# Antibody Fv variants against a Flavobacteriales plasmid stabilisation system protein

This site poses a mixed chemical problem. The plasmid stabilisation system protein from Flavobacteriales presents helices whose hydrophobic side chains lie among acidic ones, with a short polar loop between them. A binder has to cover the greasy surface while leaving the nearby carboxylates either hydrated or hydrogen-bonded.

Target: MEVRWTEEAAKKLEDNLDFWIEKNKSNEYSLKIIQQVELVEKAISENPYFLANYIKSLNLYKRNFFNGKFSLLYEVIEEQGLIYIKLFRSNREKPID

Starting Fv: VH: QVQLQESGPGLVKPSETLSLTCTVSGFSGFWYLLHWVRQAPGKGLEWLGVITLRGKAYYNTPFTSRLTISVDTSKNQFSLKLSSVTAADTAVYYCARVDSNNDTHWGQGTLVTVSS VL: EIVLTQSPDFQSVTPKEKVTITCRASQSVENYLHWYQQKPDQSPKLLIKHASTLVSGIPSRFSGSGSGTDFTLTINSLEAEDAATYYCQQTGLNPETFGQGTKLEIK

Predicted starting complex, target first:
Amino acid sequence: MEVRWTEEAAKKLEDNLDFWIEKNKSNEYSLKIIQQVELVEKAISENPYFLANYIKSLNLYKRNFFNGKFSLLYEVIEEQGLIYIKLFRSNREKPID
Amino acid sequence: QVQLQESGPGLVKPSETLSLTCTVSGFSGFWYLLHWVRQAPGKGLEWLGVITLRGKAYYNTPFTSRLTISVDTSKNQFSLKLSSVTAADTAVYYCARVDSNNDTHWGQGTLVTVSS
Amino acid sequence: EIVLTQSPDFQSVTPKEKVTITCRASQSVENYLHWYQQKPDQSPKLLIKHASTLVSGIPSRFSGSGSGTDFTLTINSLEAEDAATYYCQQTGLNPETFGQGTKLEIK
């Protein structure tokens, strides 16, 4: 299935990458995060339901990655063959449900 | 396969602004770092700065007052502007992309000569 | 700023010999040290990433070792095509920096 990102989700990811570059004065951790995002995006595209938790209150699937440090929340639109990433978040943020 | 191509005028007069563009093609991901590096004739490599797709740039200390790096994501184009140039700014200028595997992809470079 | 000092600056080498180039960092860069080869009028070419990881497509005669402040690039059994300038680069702390380069020539 095709994976797409909302502008809001992409901005959250980019904000997180910029935060780590600024905090560490180095690009290295942000490159690791991107590597992990690419791996999980591919896994979601191949089977969006595997290792995902459905969050009924949001009607979204949640997939943790990078040893539980981050999550993607996404909508699956089967009739269009699309997966829409709605949110990227660090799991040190407040629980969403 | 990703390709990078630097472009811009090869000759710039002293005290003017050097302006270059790096066009990135063949990229299928959504995020990467774009670096600018230069090499004076017969000299080593000098890192100028890096920019994210969101447009956040980080500069090497000697260039913080003269260098601007920017991005136009709609065109997959990155720009370098170096103001108040002198003969010491004569170099081959490279753009380079670092992917998520830490593999670096370099443009072919473009020579910029600063001369009257 | 982290200064990288390479040794030697220049070396003339006979084919089939083992070549060792060192890079010393002014402070620890962990394993965030990379090696490049540059031939005349060409862009730099990444050989080794993260101190010791050989880049896909690079001949196995190239290897890297070290961590922290002391790093080594080794060319085991030099080929004529390996005549080039070699640079180390650190990415552990911005601004990123390069060593001054090591020029290898064939005797």

Numbering is sequential along each chain. None of these binders was made or assayed, so every structure and outcome is a prediction.

## 1. Light-chain G92D

Light-chain G92D ranked about the same as the start, which remained the current lead. This CDR-L3 position hydrogen-bonded to target S26 through its backbone, which aspartate could do as well as glycine.

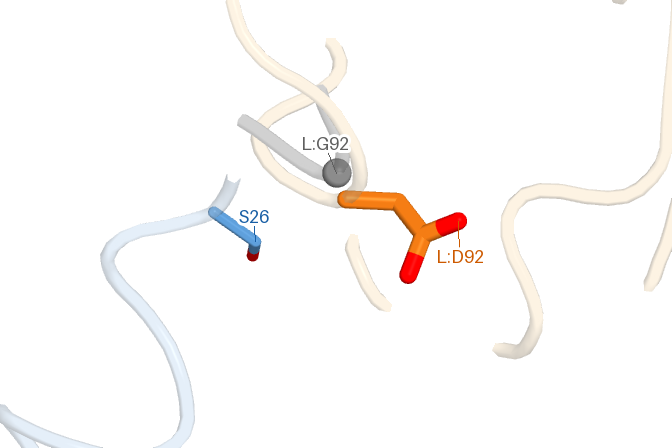
Light-chain G92D beside target S26, with the old side chain in gray, the new one in orange and target residues in blue. Here and below, any dashes link polar atoms that lie close in one sampled model; only those that persist from model to model count as bonds in the text.

## 2. Heavy-chain D99I

Heavy-chain D99I left the ranking essentially unchanged and was not kept. Both side chains only grazed target L31 from CDR-H3, which may explain why exchanging a charge for a hydrocarbon mattered so little.

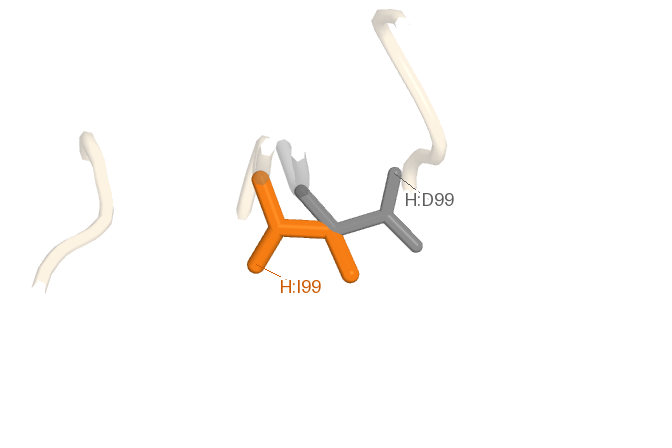
Heavy-chain D99I, with no target residue near enough to draw.

## 3. Light-chain Y32R

The light-chain Y32R mutant ranked level with the current lead and was set aside. Arginine in CDR-L1 still lay against target E28 but lost the tyrosine's hydrogen bond to target K32, suggesting that this bond was dispensable.

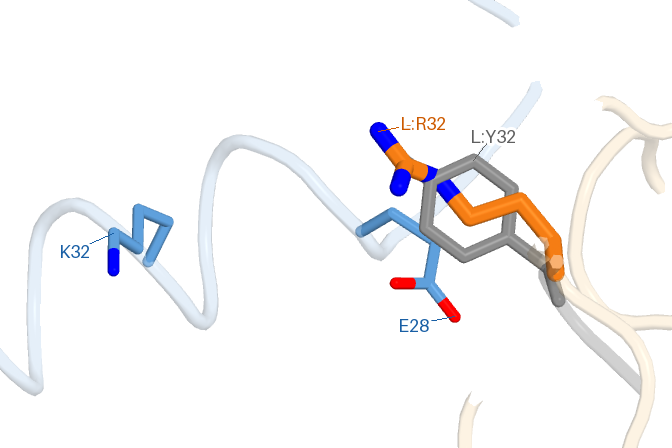
Light-chain Y32R with target E28 and K32.

## 4. Heavy-chain W31Y

Heavy-chain W31Y ranked neither better nor worse, so tryptophan stayed. The CDR-H1 ring kept its contact with target I34 and traded target L17 for L13. New hydrogen bonds from heavy-chain D99 and N102 to target Q35 brought no net advantage.

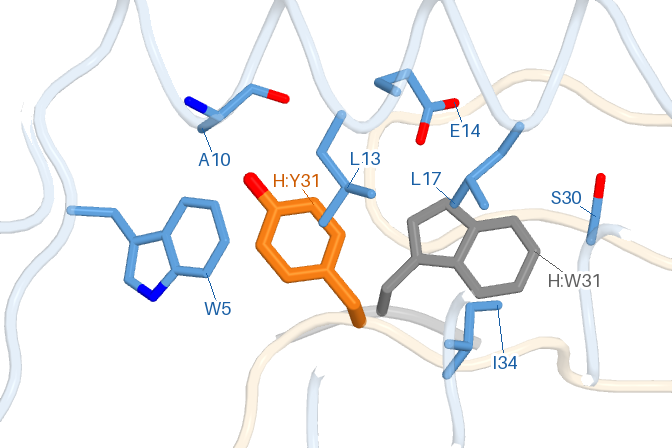
Heavy-chain W31Y among target residues including L13, L17 and I34.

## 5. Heavy-chain Y58W

Heavy-chain Y58W ranked better and became the current lead. Tyrosine in CDR-H2 had rested on target I21. Tryptophan kept that contact, extended over target D18 and hydrogen-bonded to target E22. An indole offers a broad face and an NH donor, a plausible match for a hydrophobic residue flanked by acids.

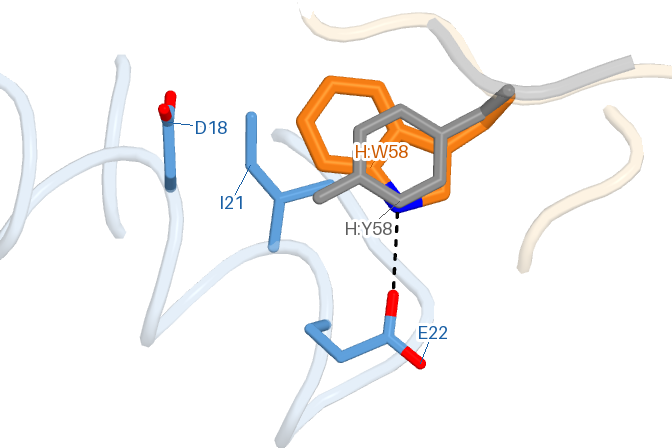
Heavy-chain Y58W with target D18, I21 and E22.

## 6. Heavy-chain W31V

With heavy-chain W31V the design ranked worse, and the substitution was dropped. In the current lead, tryptophan spanned target E14, L17, S30 and I34, whereas valine held no lasting contact. Its short, branched side chain probably could not fill the space of a ring.

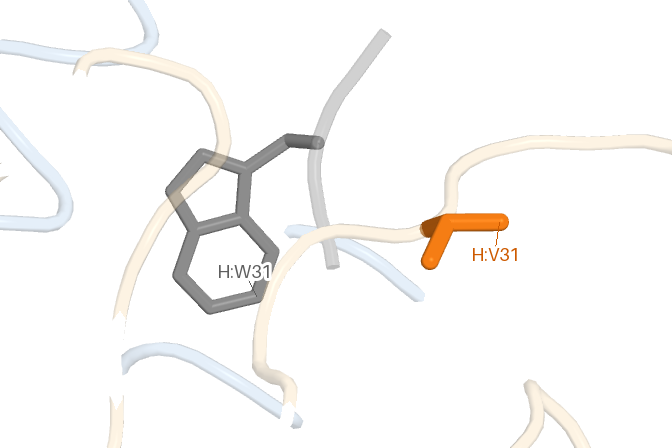
Heavy-chain W31V, with the old binder overlaid on the new pose and no target residue close enough to draw.

## 7. Heavy-chain W31F

Heavy-chain W31F roughly tied with the current lead and was not adopted. Phenylalanine also lost the tryptophan's contacts, but neighbouring heavy-chain Y32 now met target L17 and hydrogen-bonded to target D18, perhaps compensating. An aromatic residue may help shape this loop, although the position's own contacts do not explain why phenylalanine fared better than valine.

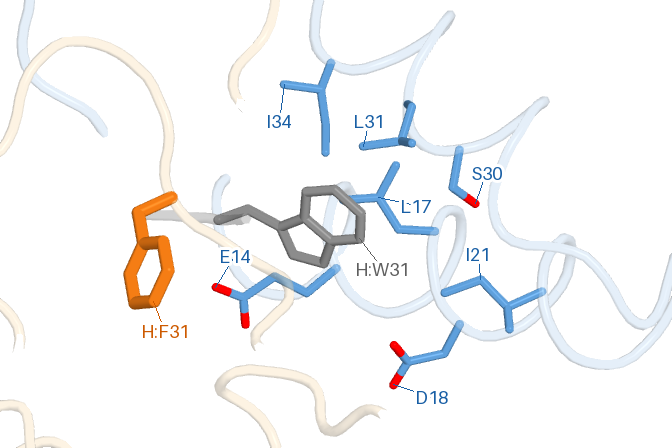
Heavy-chain W31F near target residues including E14, L17, D18 and I34.

## 8. Heavy-chain R54S

The heavy-chain R54S mutant ranked better and took over as the current lead, retaining Y58W. Arginine in CDR-H2 had formed salt bridges with target E14, D15 and D18. Serine gave these up, still touching E14 and hydrogen-bonding to D18. Meanwhile, heavy-chain W31 replaced heavy-chain F30 against target W5 and L13 and also reached target A10.

Exposed salt bridges often yield little once desolvation and lost flexibility are paid for, and the smaller residue may have let the loops settle more comfortably.

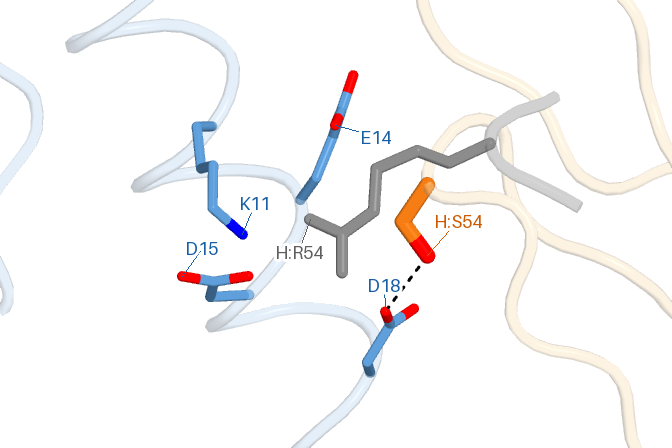
Heavy-chain R54S with target K11, E14, D15 and D18.

## 9. Light-chain N94H

Light-chain N94H made no real difference to the ranking and was left out. Histidine in CDR-L3 preserved the backbone-to-backbone hydrogen bond with target K25 and the hydrogen bond to target N27. Its added contact with target S26 gave no evident benefit.

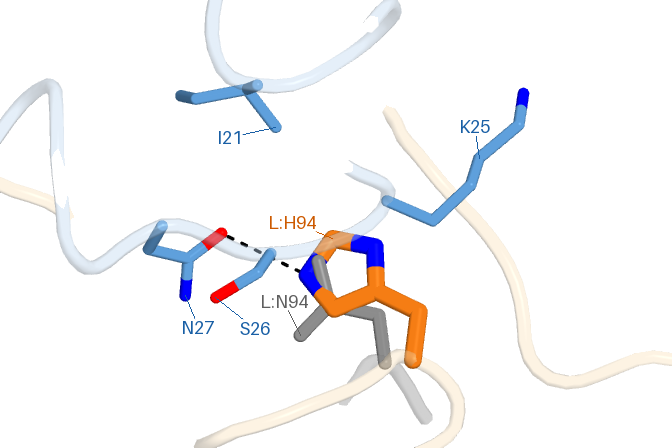
Light-chain N94H with target I21, K25, S26 and N27.

## 10. Heavy-chain S100L

Heavy-chain S100L ranked worse and was discarded. Serine in CDR-H3 had sat against target I34 and Q35 while hydrogen-bonding to target E38. Leucine touched Q35 and E38 but lost I34 and the bond, probably crowding the helix and placing hydrocarbon beside a carboxylate.

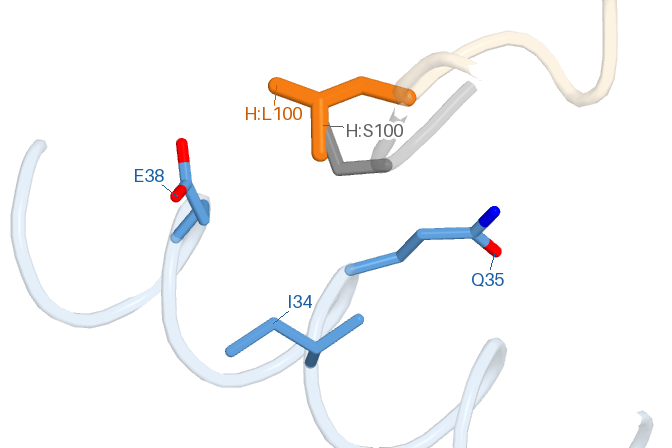
Heavy-chain S100L with target I34, Q35 and E38.

## 11. Heavy-chain L33Q

A worse ranking followed heavy-chain L33Q, so leucine remained in CDR-H1. Both residues touched target N27 and L31, so the contacts alone do not explain the result. Burying a polar amide against the target's leucine may have been costly.

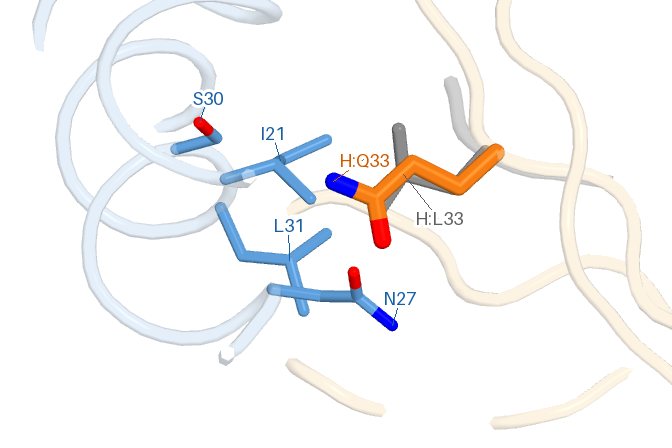
Heavy-chain L33Q with target I21, N27, S30 and L31.

## 12. Heavy-chain S54Q

Heavy-chain S54Q ranked worse than the current lead, which kept its serine. Glutamine still touched target E14, but its hydrogen bond went to target D15 instead of D18, and heavy-chain W31 left target W5, A10 and L13. Together with the arginine result, this suggested a preference for a short side chain.

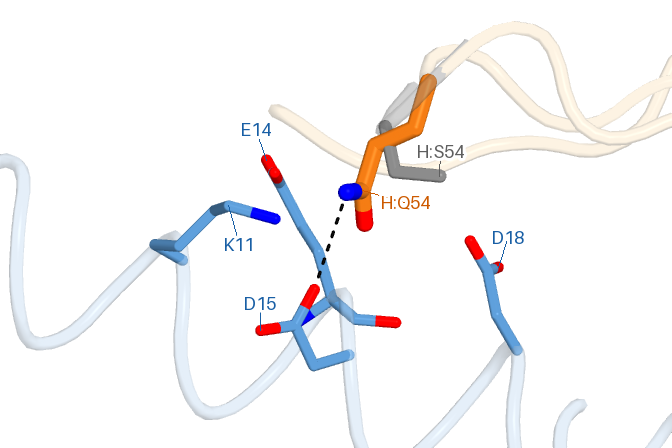
Heavy-chain S54Q with target K11, E14, D15 and D18.

## 13. Heavy-chain S100T

The heavy-chain S100T mutant ranked worse and went no further. Threonine retained serine's contacts with target I34 and Q35 and its hydrogen bond to target E38, while also pressing against E38. Since the hydroxyl survived, extra bulk seemed the likelier problem. Heavy-chain W31 again lost target W5, A10 and L13, but that had happened without penalty in mutant 9.

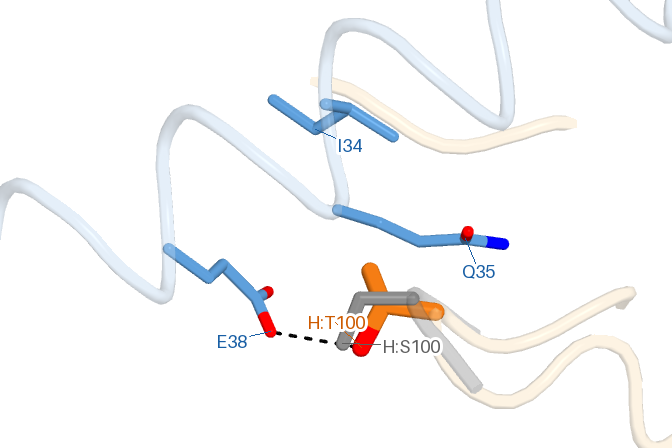
Heavy-chain S100T with target I34, Q35 and E38.

## 14. Heavy-chain N102S

Heavy-chain N102S ranked on a par with the current lead and was not carried forward. Either residue only skimmed target E28 and L31, consistent with a peripheral CDR-H3 position.

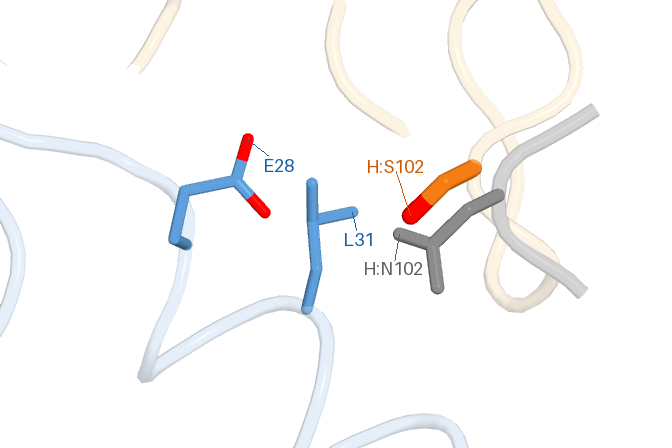
Heavy-chain N102S with target E28 and L31.

## 15. Light-chain N94Q

After light-chain N94Q the ranking held steady, and asparagine was retained. Glutamine lost the hydrogen bond to target N27 but still lay against target K25 and paired with its backbone. Every residue tried here shared that pairing, which may account for the tolerance.

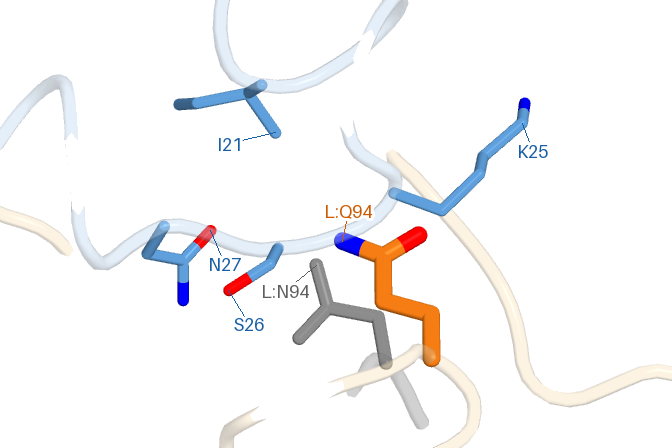
Light-chain N94Q with target I21, K25, S26 and N27.

## 16. Heavy-chain S100G

Heavy-chain S100G ranked better, joining Y58W and R54S in the current lead. Glycine surrendered the hydrogen bond to target E38 and only brushed target L31, I34 and Q35, while adjacent heavy-chain N101 gained a hydrogen bond to Q35. Removing the side chain probably relieved crowding or freed CDR-H3 to adopt a better-fitting shape.

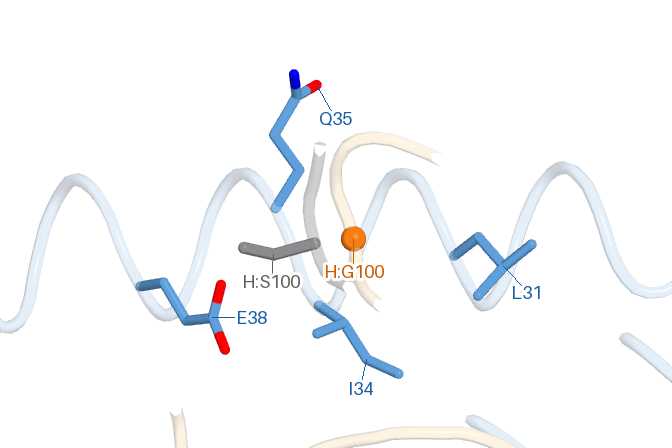
Heavy-chain S100G with target L31, I34, Q35 and E38.

## 17. Heavy-chain G100F

Heavy-chain G100F ranked far worse, and glycine stayed. Phenylalanine leaned on target E38 and made a backbone hydrogen bond to target Q35, but heavy-chain N101 lost its own bond to Q35. As with leucine and threonine, the result pointed to a shortage of room.

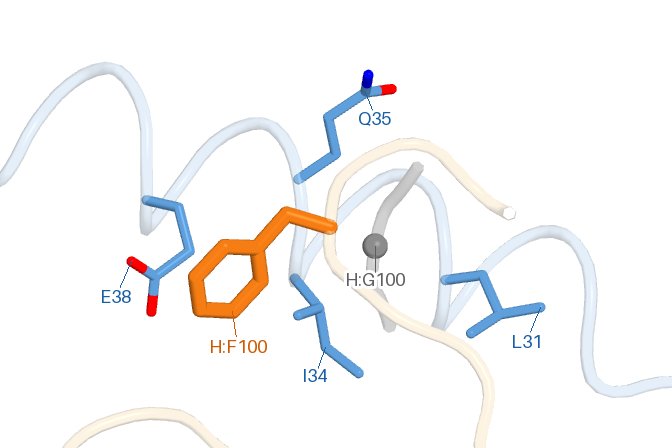
Heavy-chain G100F with target L31, I34, Q35 and E38.

## 18. Heavy-chain W58H

The heavy-chain W58H mutant ranked about the same, leaving the current lead in place. Histidine kept the contacts with target D18 and I21 and the hydrogen bond to target E22, and added a bond to D18. Both rings carry an NH, so reaching E22 may have mattered more than ring size.

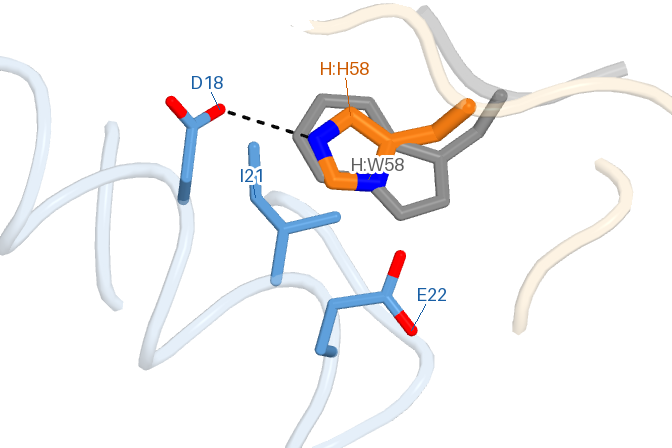
Heavy-chain W58H with target D18, I21 and E22.

## The final design and what the target wants

The best design combined heavy-chain R54S+Y58W+S100G. It ranked far better than the start, and its interface was predicted with confidence.

Final Fv: VH: QVQLQESGPGLVKPSETLSLTCTVSGFSGFWYLLHWVRQAPGKGLEWLGVITLSGKAWYNTPFTSRLTISVDTSKNQFSLKLSSVTAADTAVYYCARVDGNNDTHWGQGTLVTVSS VL: EIVLTQSPDFQSVTPKEKVTITCRASQSVENYLHWYQQKPDQSPKLLIKHASTLVSGIPSRFSGSGSGTDFTLTINSLEAEDAATYYCQQTGLNPETFGQGTKLEIK

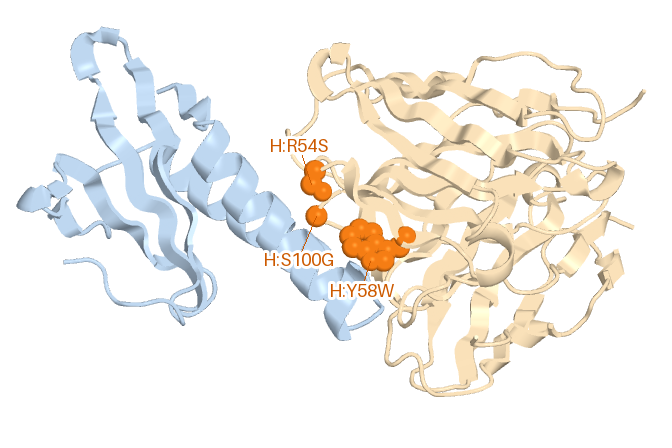
The final complex, with the target in pale blue, the binder in pale orange and the substitutions of heavy-chain R54S+Y58W+S100G as orange spheres.

For the hydrophobic surface, the predictions favor an aromatic residue at heavy-chain 31, where tryptophan covered target W5, A10, L13, E14 and I34, and leucine at heavy-chain 33 against target L31. Along the acidic stretch, they favor a short hydrogen-bonding residue at heavy-chain 54 beside target D18, and an NH-bearing ring at heavy-chain 58 that covers target I21 and reaches E22. Heavy-chain 100 did best as glycine.

Light-chain residues 91 to 94 and 96 held target K25 through E28, largely by hydrogen bonds, several from the backbone. The light-chain substitutions tried were all tolerated.

The predictions argue against valine at heavy-chain 31, glutamine at heavy-chain 33, bulk at heavy-chain 100, and long side chains at heavy-chain 54, even one whose charge complements the target's acids.